Researcher: The target is an ABM domain-containing protein from Erythrobacteraceae, or possibly one domain of it: MAIRVVYDMIAQDGQGQAFAAALADLASTIRALPGSDGVDILRKQDNADQFLFIENWPSDQAYADASQLVPKTAFAPLKPLLGGPPARSVYETL

The starting design is an 83-residue minibinder: GEEEEERIERLLEEVRREARRHRLSREELRELWLDLFDYIENAPPGVNAYLIFQLIINFMRALWRLARRRDRRRRDRRRRRRR

Predicted starting complex, target first:
Amino acid sequence: MAIRVVYDMIAQDGQGQAFAAALADLASTIRALPGSDGVDILRKQDNADQFLFIENWPSDQAYADASQLVPKTAFAPLKPLLGGPPARSVYETL
Amino acid sequence: GEEEEERIERLLEEVRREARRHRLSREELRELWLDLFDYIENAPPGVNAYLIFQLIINFMRALWRLARRRDRRRRDRRRRRRR
């Protein structure tokens, strides 16, 4: 069953542009993982600091296998820019 | 693997207990959050960094919600006490 791993994220106040660049770097890393079906980055129209980071995977198993390959440094660019902990949800595609 | 995940979950539970005991604000939780990111970057070889990141996110979000509720309730009580 294809899934979407959704992160709802908030940047520190006024850091949305820098945060978007950091998300683009993370997206490049995730897109390069075996089995990735891509990543979508959405910015909220009425809040330049609010984002959705959406990973597309063909199955739970593909996601589980690929997650082991993520470098320890992949999240470092987000560290100084996060305004709070992301909210993570997993959805099935119907 | 699995043993390391259990160790991390026990560690996070202890940190959660201490954070509640000290009634950490959202700002203080953000500082703790940054320290947990440093943990990921310095994790031993073989640790699934993405799994650790997910555990930290879930953990910190729970504490963040509690801190938000406490801030809202404090504001409500202060408004009632002033009147």

How does it sit?

Modeller: All structures and binding effects here are computed predictions, with no experimental measurement behind them. The binder docks through its second and third helices and the loop between them. On helix 2, Phe37 lies against target Phe75, Lys79 and Leu82, and Asp38 forms a salt bridge with that lysine. On helix 3, Tyr50 hydrogen-bonds to target Tyr7 and Glu55, while Met60 and Trp64 rest on target Pro85.

Researcher: The first trial swaps binder Phe37 to Tyr, Asp38 to Leu and Tyr50 to Ile. What happens?

Modeller: The predicted effect is negative, and no reliable pose emerges. Leucine cannot pair with target Lys79, and isoleucine cannot make Tyr50's hydrogen bonds, so either could contribute. The starting design remains the incumbent, the best so far.

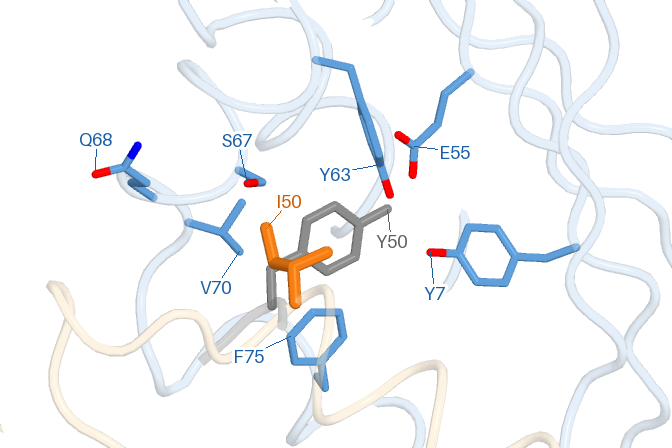
Tyr50 to Ile, overlaid on the earlier pose near target Tyr7, Glu55 and Tyr63, with the old side chain gray, the new orange and target residues blue. Only one of the repeated predictions is pictured each time, with dashes for its possible hydrogen bonds; the description keeps to bonds found in a majority of the models.

Researcher: What about Gln54 to Asn, on helix 3?

Modeller: A predicted gain, making this the incumbent. Glutamine hydrogen-bonds to target Tyr63; asparagine keeps that bond and adds bonds to target Tyr7 and Arg88. The shorter side chain seems to place its amide better. Binder Glu41 also gains a salt bridge with target Lys79.

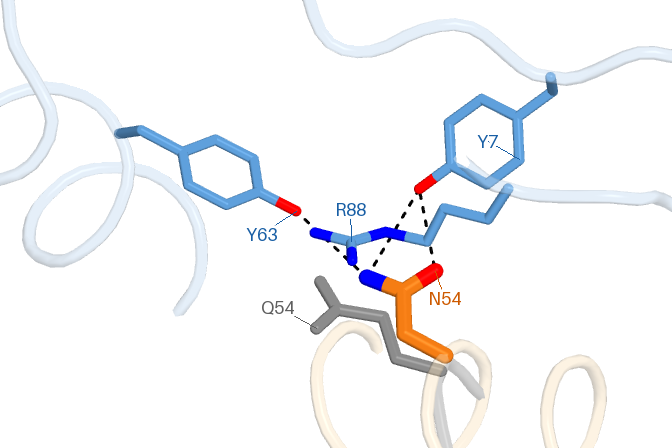
Gln54 to Asn beside target Tyr7, Tyr63 and Arg88.

Researcher: And Glu4 to Val, Leu34 to Ile and Tyr50 to Gln?

Modeller: The predicted effect is positive, so all three carry forward. Val4 is off the interface, and Ile34 meets target Lys79 as leucine did. Gln50 keeps the hydrogen bond to target Tyr7 but gives up target Glu55 and some aromatic packing. Binder Trp64 picks up target Gly83, while Arg30 and Asn48 lose hydrogen bonds. These contacts don't readily explain the gain.

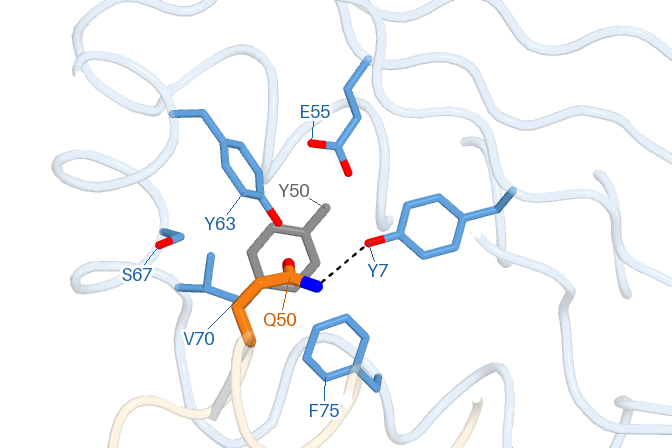
Tyr50 to Gln among target Tyr7, Glu55, Ser67 and Val70.

Researcher: What does Glu41 to Leu do?

Modeller: It gives a large predicted loss and is dropped. The complex has no dependable pose. Leucine removes a salt bridge with target Lys79, which suggests that negative charge matters here on helix 2.

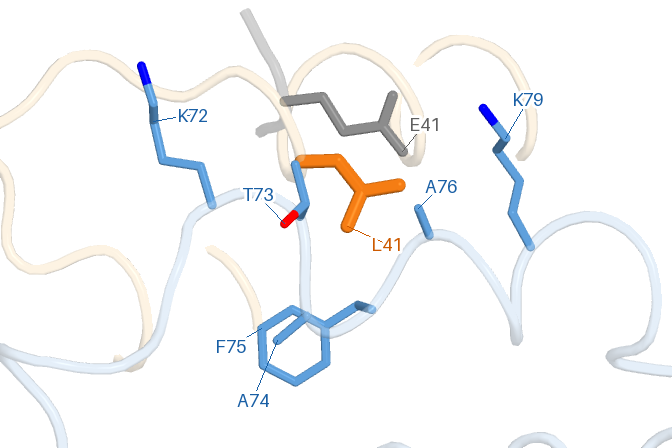
Glu41 to Leu, overlaid on the earlier pose near target Lys72, Ala76 and Lys79.

Researcher: And Asp38 to Trp, a turn away?

Modeller: The predicted effect is strongly negative, leaving the incumbent in place. Docking becomes uncertain as a bulky neutral ring replaces target Lys79's other acidic partner. That lysine appears to want both acids.

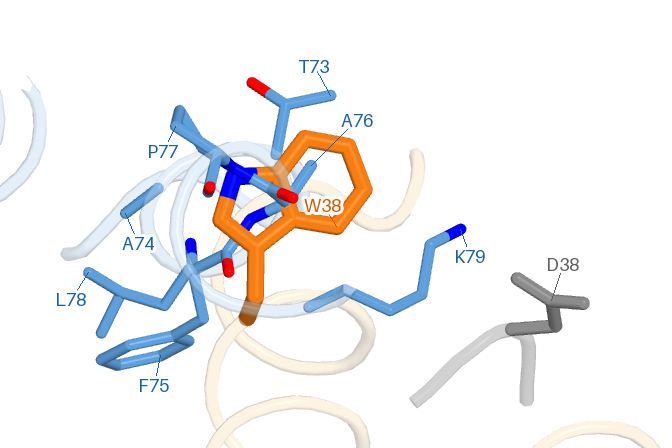
Asp38 to Trp, overlaid on the earlier pose near target Phe75, Ala76 and Lys79.

Researcher: Next come Ile34 to Val, Ile57 to Phe and Arg61 to Val.

Modeller: A large predicted loss, with no settled pose, so none is kept. In the incumbent, Ile57 fits against target Tyr7, Pro86 and Arg88, and Arg61 hydrogen-bonds to the backbone of target Pro85. Phenylalanine may crowd the first site, and valine cannot make that bond.

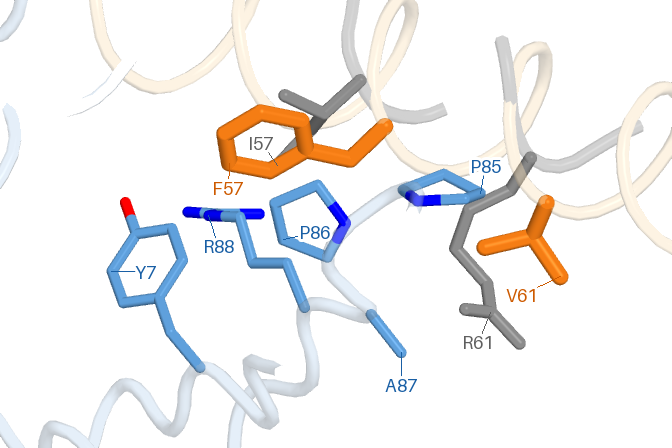
Ile57 to Phe and Arg61 to Val near target Tyr7, Pro85, Pro86 and Arg88.

Researcher: What if Ile34 to Val comes with Asn48 to Asp and Arg61 to Pro?

Modeller: The incumbent stays, as the predicted loss is large and the placement unreliable. Loop residue Asn48 only grazes target Ser67 and Gln68 beforehand. Proline removes Arg61's hydrogen bond and may distort helix 3, though its role isn't isolated.

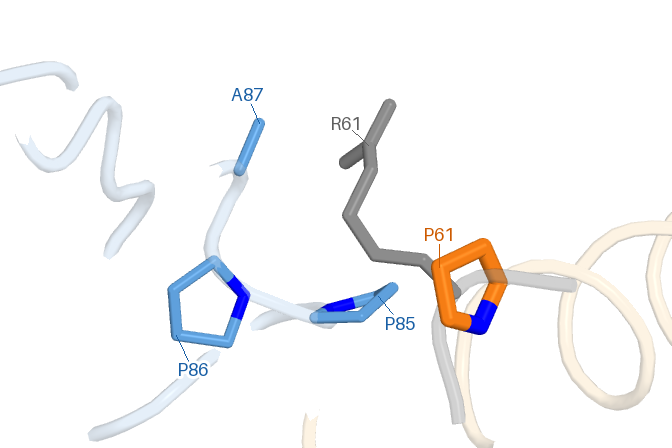
Arg61 to Pro beside target Pro85, Pro86 and Ala87.

Researcher: How about Ile40 to Lys, Pro44 to Ile and Arg61 to Ser?

Modeller: Strongly negative in the prediction, and discarded without a credible pose. Ile40 and Pro44 lie at the edge of target Lys72, which could repel a new lysine. Serine probably falls short of the target backbone that Arg61 reaches.

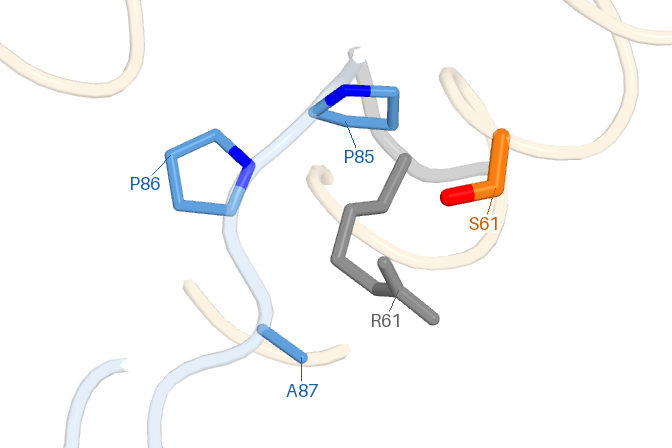
Arg61 to Ser beside target Pro85, Pro86 and Ala87.

Researcher: Now Trp33 to Leu, Ala49 to Ile and Asn58 to Asp?

Modeller: These bring a predicted gain and join the incumbent. At the start of helix 3, Ala49 touches only target Lys72, whereas isoleucine also reaches target Val70, Pro71 and Phe75. Asp58 adds a salt bridge with target Arg88, although binder Asn54 loses its hydrogen bond there. Leu33 keeps target Pro85, trading Leu82 and Pro86 for Gly84. Fuller nonpolar packing and the new charge pair are both plausible causes.

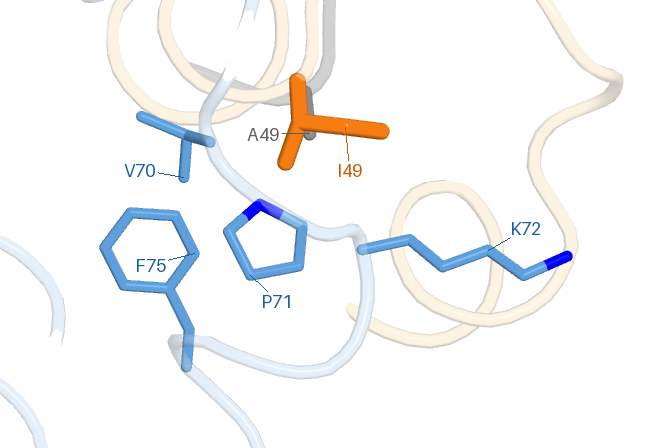
Ala49 to Ile against target Val70, Pro71, Lys72 and Phe75.

Researcher: What about Ile57 to Ala alone?

Modeller: That is a predicted loss, so isoleucine stays. Alanine still touches target Pro86 but no longer reaches target Tyr7 or Arg88. It probably leaves a gap, which extra packing by binder Asp38 and Glu41 doesn't offset.

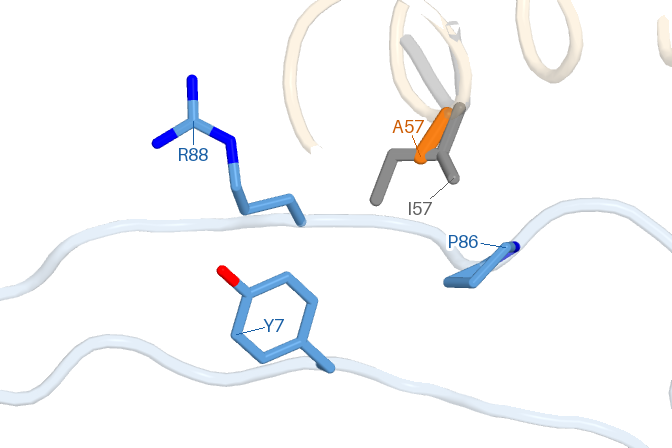
Ile57 to Ala near target Tyr7, Pro86 and Arg88.

Researcher: And Ile34 to Trp, Ile40 to Gln, Ile49 to Met and Trp64 to Met?

Modeller: The predicted effect is heavily negative, and the set is dropped. It reshapes packing against target Lys79, Lys72, Phe75 and Pro85 at once. Without a trustworthy pose, no single swap can be blamed.

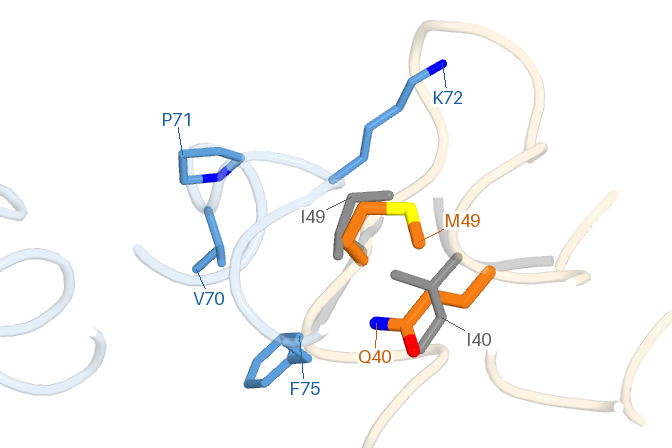
Ile49 to Met and Ile40 to Gln near target Val70, Pro71, Lys72 and Phe75.

Researcher: Does Asp35 to Arg matter?

Modeller: The predicted effect is about neutral, and the incumbent stands. Neither side chain makes lasting contact with the target, which may be why this helix 2 position tolerates a charge reversal.

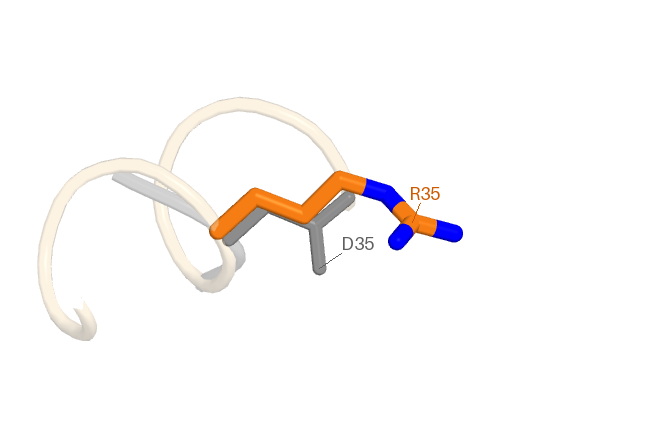
Asp35 to Arg, with no target residue close enough to draw.

Researcher: Then Ile34 to Val, Glu41 to Asp, Phe53 to Asp and Asn54 to Tyr?

Modeller: A large predicted loss, with the docking unresolved; nothing carries forward. Phe53 packs against target Tyr7 and Phe75, where a buried charge would likely be costly. Tyrosine may also disrupt Asn54's hydrogen bonds, and the shorter Asp41 may miss target Lys79.

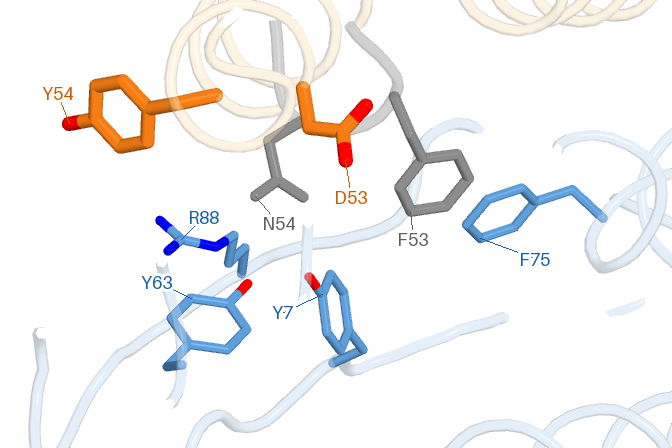
Asn54 to Tyr and Phe53 to Asp near target Tyr7, Tyr63, Phe75 and Arg88.

Researcher: What of Phe37 to His, Gln50 to Asn and Ile57 to Lys?

Modeller: Sharply negative in the prediction, so the incumbent holds. No convincing pose remains. Two nonpolar contacts turn polar, with Lys57 placed near the like-charged target Arg88, and Asn50 may be too short to bond to target Tyr7.

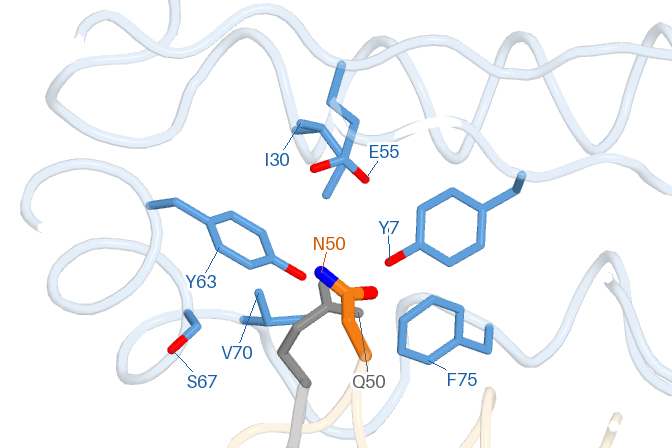
Gln50 to Asn, overlaid on the earlier pose near target Tyr7, Tyr63, Ser67 and Val70.

Researcher: And Ile34 to Glu, Asn48 to Leu, Gln50 to Trp and Met60 to Ile?

Modeller: They are set aside after a large predicted loss, with no firm placement. Leucine cannot keep Asn48's hydrogen bond to target Ser67, and tryptophan may be too bulky beside target Tyr7. Packing on target Lys79 and Pro85 could suffer too.

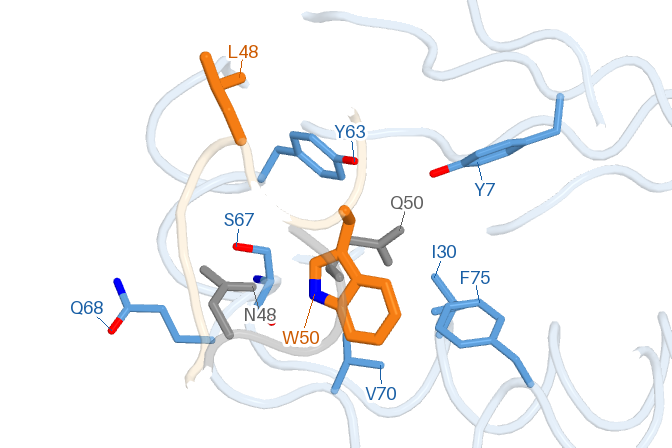
Gln50 to Trp and Asn48 to Leu, overlaid on the earlier pose near target Tyr7, Ser67 and Gln68.

Researcher: How do Ile8 to Leu, Leu11 to Phe and Arg77 to Glu fare?

Modeller: There is essentially no predicted change, so they aren't adopted. These positions, on helix 1 and the far end of helix 3, stay clear of the target. Binder Leu33 picks up target Leu82, to no evident benefit.

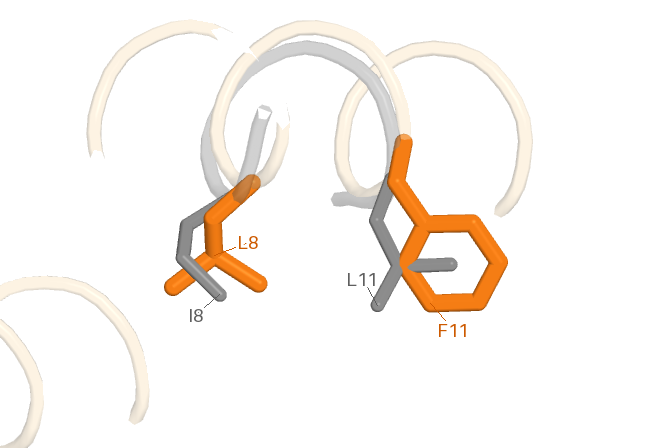
Ile8 to Leu and Leu11 to Phe, with no target residue close enough to draw.

Researcher: And Glu13 to Met, Leu66 to Ile, Asp71 to Glu and Arg77 to Glu?

Modeller: The predicted effect is positive, and this becomes the incumbent. None of these residues steadily touches the target before or after, so the contacts offer no explanation.

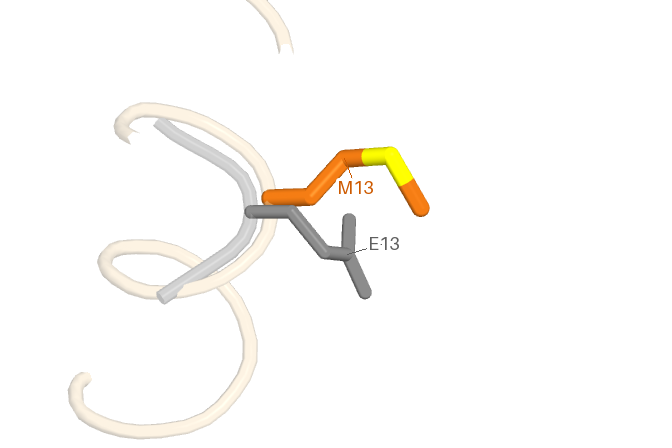
Glu13 to Met, with no target residue close enough to draw.

Researcher: What about Phe37 to Arg, Ile49 to Tyr and Trp64 to His?

Modeller: A large predicted loss, without a well-defined pose, leaves the incumbent unchanged. Arginine brings positive charge toward target Lys79, tyrosine may overfill the site by target Val70 and Phe75, and histidine offers target Pro85 a smaller ring.

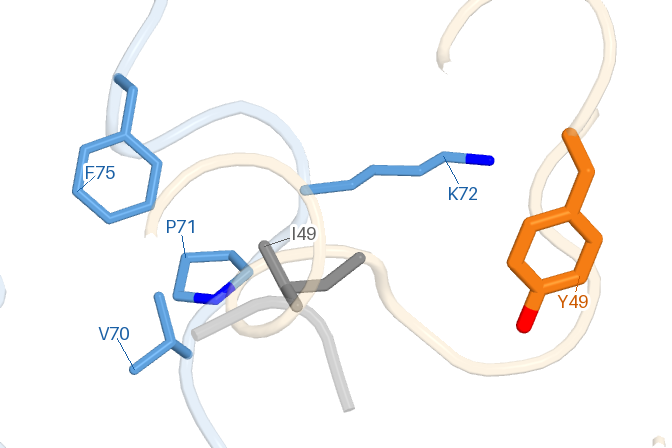
Ile49 to Tyr, overlaid on the earlier pose near target Val70, Pro71, Lys72 and Phe75.

Researcher: And Ala43 to Asp, Ile49 to Asn and Arg65 to Tyr?

Modeller: The predicted loss is large, and they are dropped. Asp43 keeps the backbone hydrogen bond to target Lys72, and Tyr65 is off the interface. Asn49 loses target Val70 and Phe75, and binder Ile34, Phe37 and Ile40 also shed contacts. Lost nonpolar packing probably outweighs Gln50's new hydrogen bond to target Glu55.

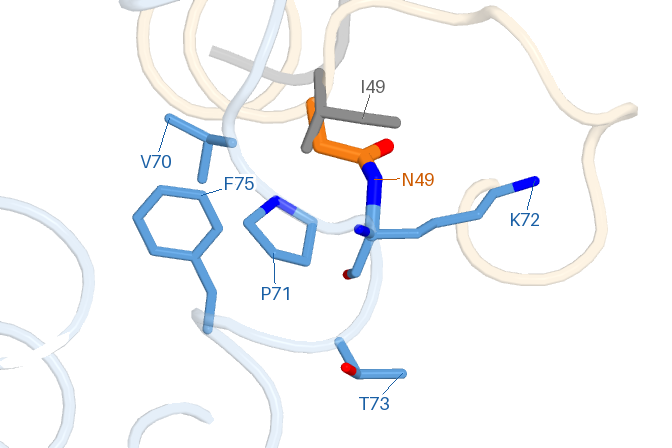
Ile49 to Asn near target Val70, Pro71, Lys72 and Phe75.

Researcher: Which design is best overall?

Modeller: The incumbent formed when Met13, Ile66, Glu71 and Glu77 joined the earlier swaps. It shows a large predicted gain over the start and a confidently modelled interface.

Its sequence is: GEEVEERIERLLMEVRREARRHRLSREELRELLIDLFDYIENAPPGVNIQLIFNLIIDFMRALWRIARRRERRRRDERRRRRR

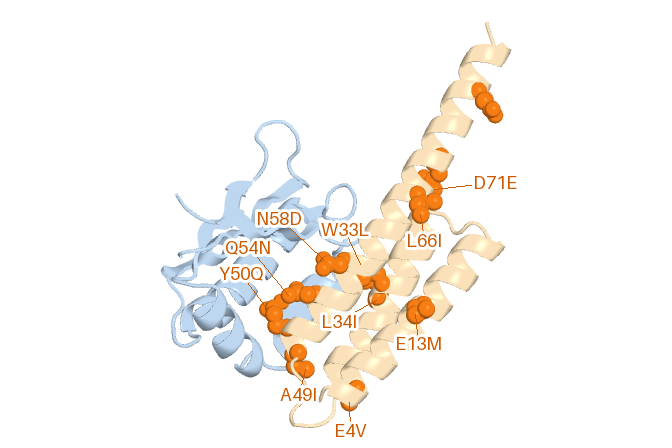
The final complex, with the target pale blue, the binder pale orange and side chains that differ from the start as orange spheres.

Researcher: So what does this target want from a binder?

Modeller: The predictions favor acids at binder positions 38 and 41 for target Lys79, a compact amide at 54 for target Tyr7 and Tyr63, and a substantial nonpolar side chain such as Ile57 against target Tyr7 and Pro86. Single swaps support each of these.

Grouped swaps suggest, less firmly, keeping Ile49, Phe37 and Phe53 on the target's nonpolar surface from Val70 to Leu82, Gln50 bonded to target Tyr7, Asp58 paired with target Arg88, and Arg61 and Trp64 along target Pro85. Avoid replacing the acids at 38 and 41 with hydrophobic residues or shrinking 57 to alanine, and be wary of polar groups in the nonpolar sites or positive charge facing the target's lysines and Arg88.